# Side-chain swaps in a minibinder against NatE

The target was the N-terminal methionine N(alpha)-acetyltransferase NatE from Strongylidae, possibly just one domain of it: MLARSLKKHVKQNGEKQFVEKGGQYWFMSLCNIDTSNIRSVKNLHAGVFPVQYSEAYFQKVQNNDLCAALVVDGECLGVVCCKFEIVGCSKFLYIMSLAVHPLYRCRGIGSRLLDFAINKAESHSVSTIRLHVQVGGIHSSVS

The starting binder had 81 residues: KSDAIEVFKDIIDKAVESGLDFIAISKEDGEDDPVYDEDGKPLLVMFEYDLKKNKLKIEAESYDPNNGKIKYKLRSYQLKQ

The predicted pose of the binder on its target:
Amino acid sequence: MLARSLKKHVKQNGEKQFVEKGGQYWFMSLCNIDTSNIRSVKNLHAGVFPVQYSEAYFQKVQNNDLCAALVVDGECLGVVCCKFEIVGCSKFLYIMSLAVHPLYRCRGIGSRLLDFAINKAESHSVSTIRLHVQVGGIHSSVS
Amino acid sequence: KSDAIEVFKDIIDKAVESGLDFIAISKEDGEDDPVYDEDGKPLLVMFEYDLKKNKLKIEAESYDPNNGKIKYKLRSYQLKQ
């Protein structure tokens, strides 16, 4: 299982440009979060995270160049939302949320979303990326 | 032979596959507060990736939101090139 997971990761990072959905292949292109897709973005957050994100949060991530979604046929399959934080004299990019639709995992979407964050850090001359993952709950009961 | 960026990407992919939660810690937004364990303390894993040095830092922490201090440092890894 672990070796297969590592090989899946390598395959997902190797120039995959399309995702299969509904019997069709779709070009993977990240887009801004806006009024046309915000409902689907909210639905993905609610379906993935045990923490409820506020309306203020979703206003903050709309039309924000540090946030992106993969929307295919009107459905958000992945999302990444970042902000810059300053602690003392150090500036870093903080990933506030990163999610992939449960039915579309293991397809390189997670890596594509992380690449977006890396590219944003680089383009803003920021060398450090941070995020937190909460351990526990019903999601960790399956090993 | 490990490359820190590839390890970081693999860990993120596995976390997504396992349904682990990515959450923000924010003092100004109570709805972003971490979920607490049965003792009332959050169990968090912090990832910090340094793009210039290609270094990945991983810390498992128990975090006390009432005073903003880390109560326990459970594990820390640092991967380098």

The binder's first helix lay against target L114 and D115, its following loop ran past target F49, P50 and M96, and its first strand paired with the target strand spanning I129 to V133. Every structure and outcome here was computed, with nothing measured. Each mutant was compared with the parent, meaning the best design up to then.

## F22V + D32T + E61Q

Binder F22 sat against target L98, L131 and V133, while D32 and E61 had no lasting contacts. The mutant ranked higher and became the parent. V22 still reached both leucines, T32 stayed free, and Q61 hydrogen-bonded to target H132. Either that bond or the smaller side chain at 22 may have helped.

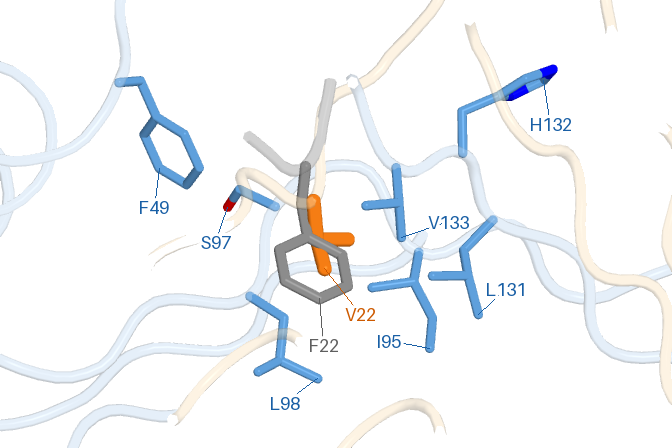
F22V near target L98, L131 and V133, with the old side chain gray, the new one orange and target residues blue. These views use one predicted model apiece and draw its polar contacts as dashes; the discussion ignores those that don't recur across predictions.

## K9R + S18R + V45L

Binder K9 touched target L114 and formed a salt bridge with D115, S18 grazed target R105, and V45 paired backbones with target V133. Predicted binding was about the same, so the parent stayed. R9 preserved the salt bridge, as another long cation might, R18 remained peripheral, and L45 packed against target V135.

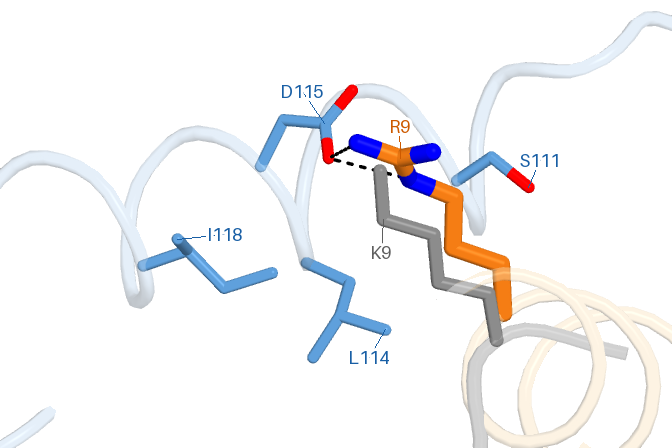
K9R beside target L114 and D115.

## F8T + L20Y + M46N

The binder's F8 rested on target L114 and L131, L20 on V133, and M46 on R130 and H132. This mutant ranked far lower and was dropped. It had no reliable docked position. All three swaps put polar groups on packing side chains, so the cause could not be assigned from this mutant.

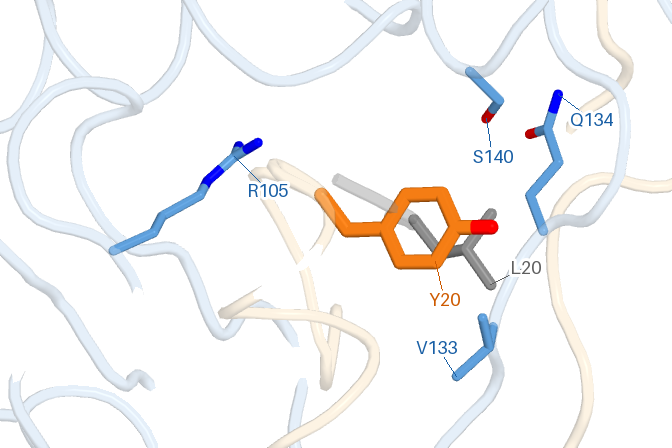
L20Y near target V133 and Q134, with the mutant laid onto the parent's pose.

## I70L

Binder I70, in the third strand, made no persistent contact with the target. The ranking hardly moved, and the parent was retained. Leucine was similarly uninvolved, as fits a conservative swap outside the interface.

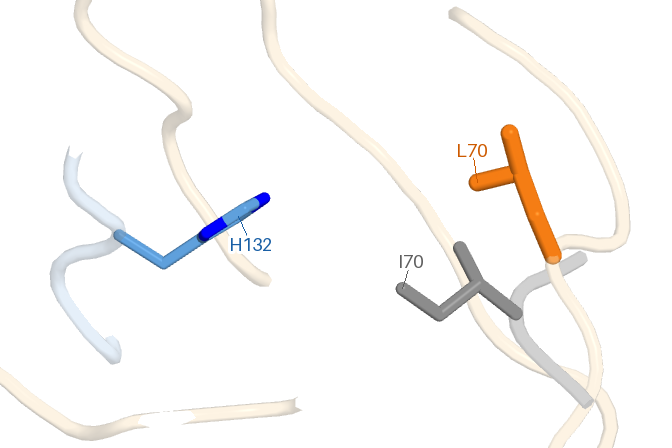
I70L, drawn with target H132.

## K9A

This swap shortened the binder lysine that reached target L114 and D115. The mutant was predicted to bind more weakly and was discarded. Alanine reached neither residue, the binder shifted, and its I12 came away from target L114 and L131. Since arginine had been tolerated, a long, positive side chain probably helped seat the helix.

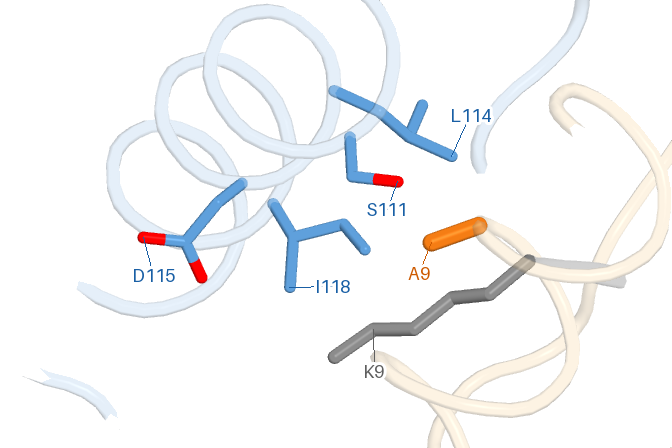
K9A alongside target L114 and D115.

## I70V

Valine replaced the same noncontacting binder isoleucine. Predicted binding was essentially unchanged, leaving the parent in place. V70 also formed no stable contact, so this position seemed indifferent to modest changes in aliphatic shape.

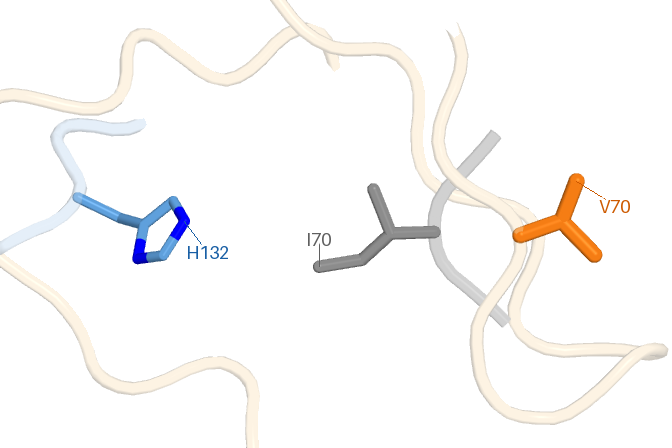
I70V, shown with target H132.

## Y49A

Binder Y49 was hydrogen-bonded to target I129 through the backbone. The mutant ranked level with the parent and was not kept. Alanine maintained the pairing, suggesting that the aromatic ring contributed little.

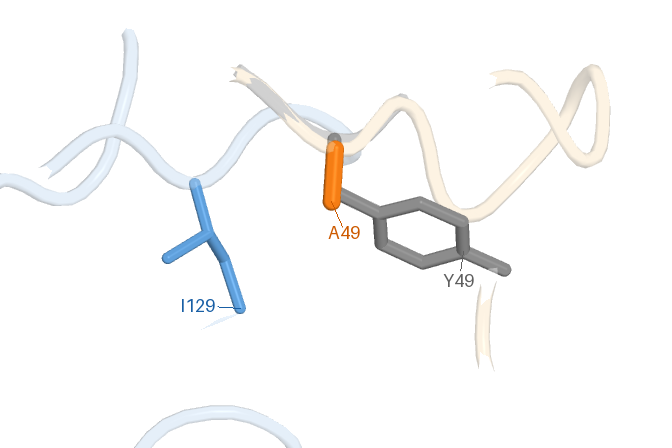
Y49A next to target I129.

## F8Q

Here the binder phenylalanine lying on target L114 and L131 was changed alone. A large predicted loss followed, and the swap was rejected. The model could not place the binder with confidence. A polar amide is probably a poor cover for two leucines, and loss of the ring could also explain the earlier F8T mutant.

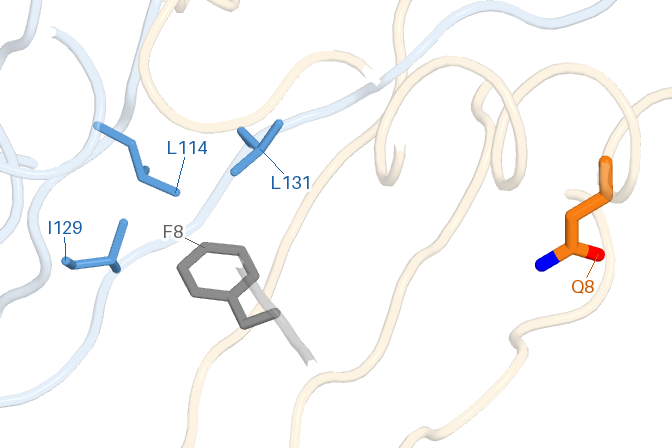
F8Q near target L114, I129 and L131, with the mutant overlaid on the parent's pose.

## E17M + V35T + Y49F

Binder E17 touched target C106, V35 brushed target V51, and Y49 paired with target I129. The model made this mutant less likely to bind, so it was set aside. M17 and F49 kept their contacts, T35 grazed target G136, and binder L51 left target A121 and E122. These small differences did not clearly explain the loss.

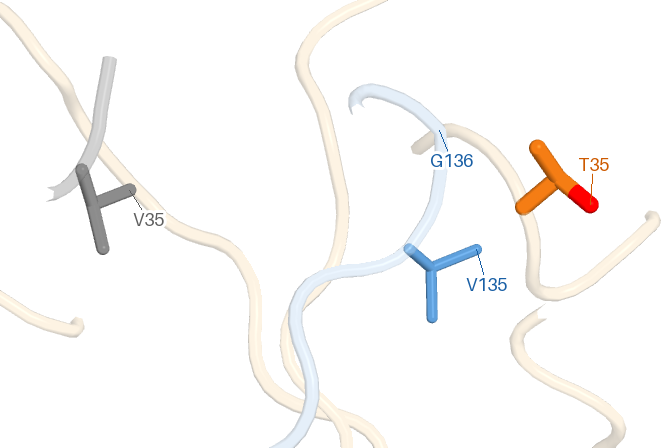
V35T near target V135 and G136, with the old binder laid onto the new pose.

## D21P

Binder D21, just past the helix, touched target F49 and shared a backbone hydrogen bond with target Q134. The mutant was predicted to bind more tightly and became the parent. Proline kept those contacts and also packed against target P50 and Q134, while binder V22 gained a backbone bond to target L98. The ring probably suited this nonpolar patch better than a carboxylate, and may have stiffened the loop.

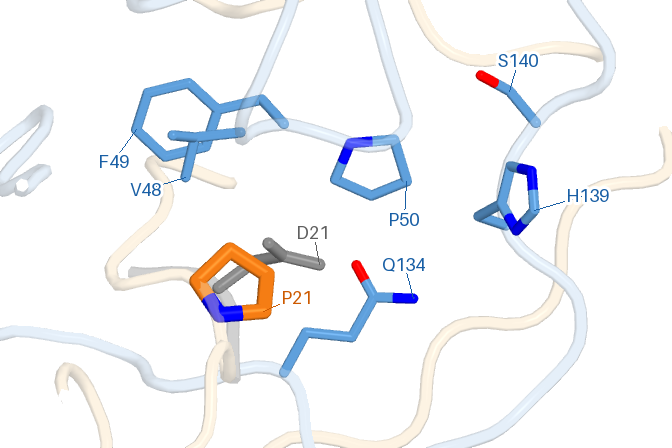
D21P among target F49, P50 and Q134.

## A15D + I25L + L44F

Binder A15 lay at the edge of target V133, I25 contacted target Y94 and H132, and L44 rested on target H132 and Q134. Predicted binding was greatly reduced, and the parent stood. The pose shifted, F44 lost H132, and binder I12 lost target L114, though L25 kept its contacts. A charge near the hydrophobic V133 was one plausible, unconfirmed cause.

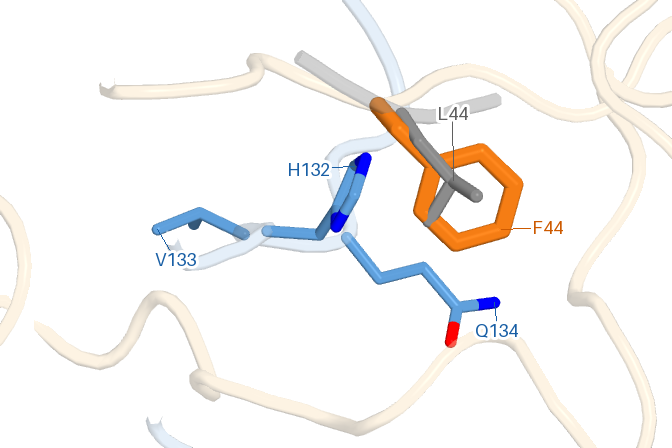
L44F beside target H132 and Q134.

## E17A + I25T + V45W

In the parent, E17 touched target C106, I25 met target Y94 and H132, and V45 lay along target V133 and V135. The mutant ranked lower and went no further. A17 only skimmed C106, T25 lost the backbone bond to Y94, and W45 kept its contacts in a shifted pose. Lost packing or tryptophan's bulk could have been responsible.

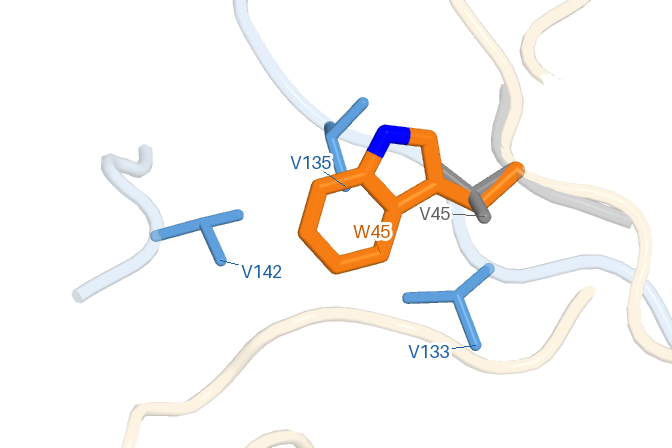
V45W against target V133 and V135.

## V35P + Y36V + V45Q

Binder V35 shared a backbone bond with target Q52, Y36 leaned on target V51, and V45 contacted target V133 and V135. The result was a predicted loss, so none was adopted. P35 touched V51 in place of Q52, V36 lost contact, and Q45 kept the strand pairing but left V135. Reduced hydrophobic packing at 36 and 45 was a possible reason.

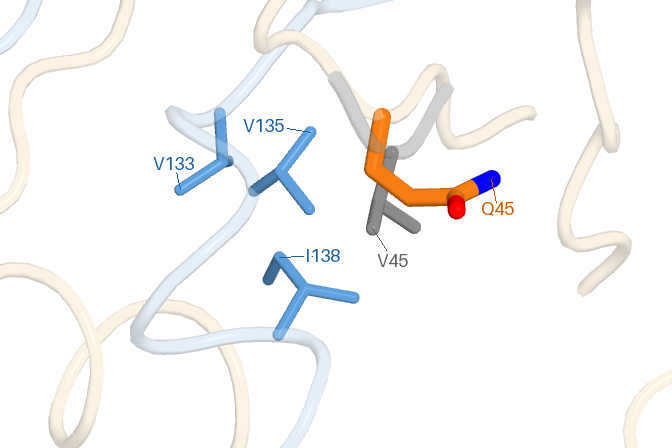
V45Q near target V133 and V135.

## P21L + I23T + L51M

Binder P21 and I23 both covered target F49 and P50, while L51 nestled among target A121, E122 and S127 to I129. Weaker binding was predicted, and the parent remained. L21 kept proline's contacts, but T23 gave up F49 and P50 while hydrogen-bonding to target Y53, and M51 lost T128 and I129. The new polar bond apparently did not make up for the lost packing.

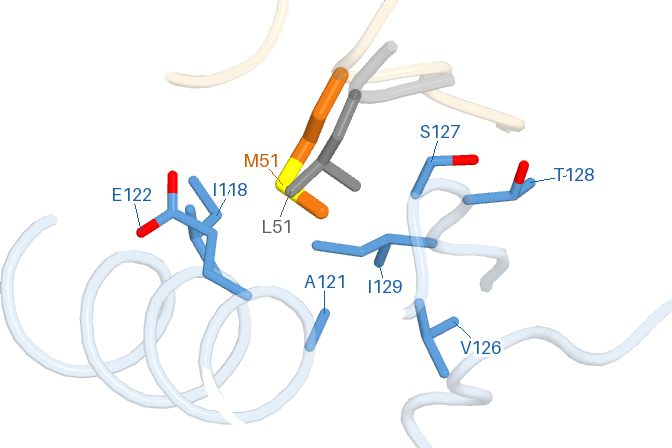
L51M among target A121, E122, S127 and I129.

## V22S + D37N + K52Y

The binder's V22 packed against target L98 and L131, D37 met target S140 and S141, and K52 touched target S127. This combination ranked below the parent and was dropped. S22 hydrogen-bonded to the L98 backbone but covered neither leucine, N37 moved to target G137, and Y52 stayed on S127. Serine was probably too small and polar for its pocket, though it was not tested alone.

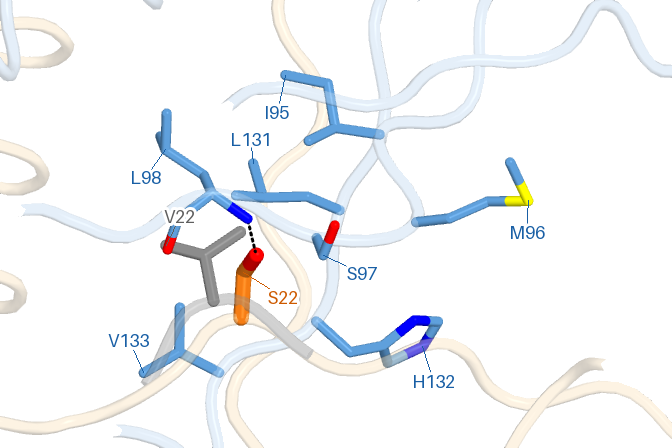
V22S near target L98 and L131.

## L20Y + P21F + L44F

Binder L20 contacted target V133 and V135, P21 target F49, P50 and Q134, and L44 target H132 and Q134. Predicted binding fell, so the parent was kept. The aromatics retained all those partners, leaving no obvious explanation. Both mutants that replaced P21 ranked lower, consistent with a role for its rigidity, but both carried other swaps.

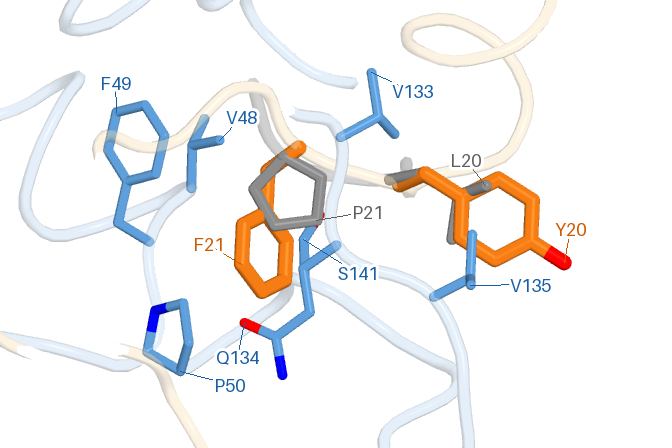
P21F and L20Y near target F49, P50, V133 and V135.

## A24S + G30R + V35P

Binder A24 lay on target M96 with backbone bonds to it and Y53, G30 had no regular partner, and V35 bonded to the backbone of target Q52. This was a predicted gain, and the mutant became the parent. S24 kept alanine's contacts, R30 brushed target Q52 to S54, and P35 packed against target Q134. Binder V22 also reached target I95 and S97. The loop may have settled more favorably, but no swap could be credited, and V35P had also appeared in a lower-ranking mutant.

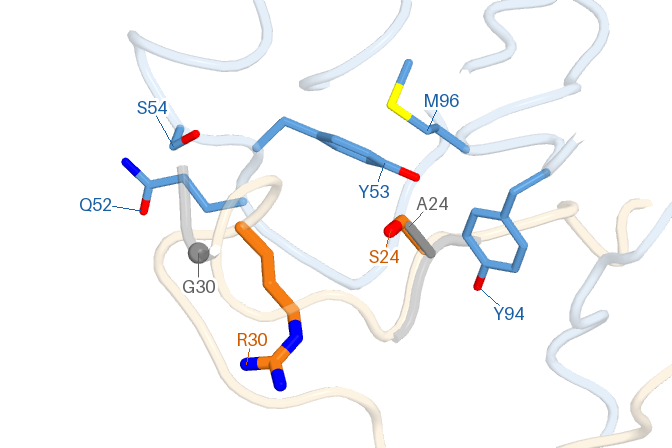
A24S and G30R near target Q52, Y53, S54 and M96.

## V16S + L20S + D33I

Binder V16 rested on target L98 and V100, L20 on target V135, and D33 grazed target V51. By the model, the mutant was less likely to bind, and it was discarded. S16 lost L98 despite a backbone bond to target R105, S20 only skimmed V135, and I33 remained marginal. The serines probably left hydrophobic surface poorly covered.

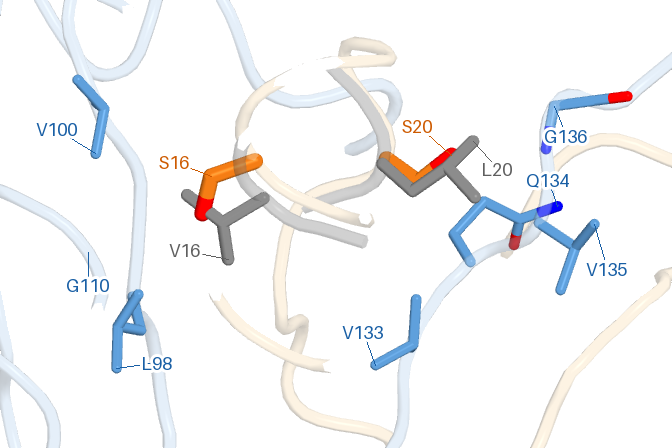
V16S and L20S near target L98, V100 and V135.

## The resulting design

The best design carried D21P + F22V + A24S + G30R + D32T + V35P + E61Q. It ranked far higher than the start, with a confidently predicted interface.

Its sequence was: KSDAIEVFKDIIDKAVESGLPVISISKEDRETDPPYDEDGKPLLVMFEYDLKKNKLKIEAQSYDPNNGKIKYKLRSYQLKQ

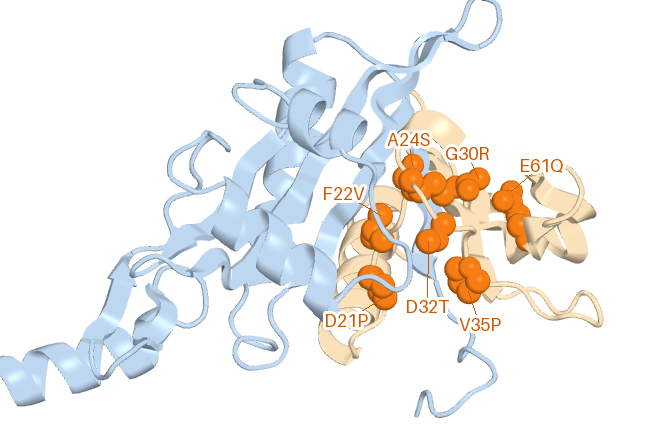
The whole final complex, with the target pale blue, the binder pale orange and side chains that differ from the start as orange spheres.

## What NatE wants from a binder

On the binder's helix, the predictions favored a large hydrophobe at 8 over target L114 and L131, and lysine or arginine at 9 for target D115. In the loop, they favored proline at 21 against target F49 and P50. Evidence from combined swaps also pointed to aliphatic residues at 16, 20, 22 and 23.

Binder positions 43, 45, 47, 49 and 51 paired backbones with target V135 back to S127, with valine or leucine tolerated at 45 and the ring at 49 dispensable. In the final model, binder E28 and D29 also formed salt bridges with target K60 and K83, and Q61 bonded to target H132, though none was tested alone.

The predictions argued most clearly against a polar residue at 8 or alanine at 9. More tentatively, they disfavored a charge at 15, polar swaps on the hydrophobic loop contacts, and aromatic bulk at 20, 21, 44 or 45.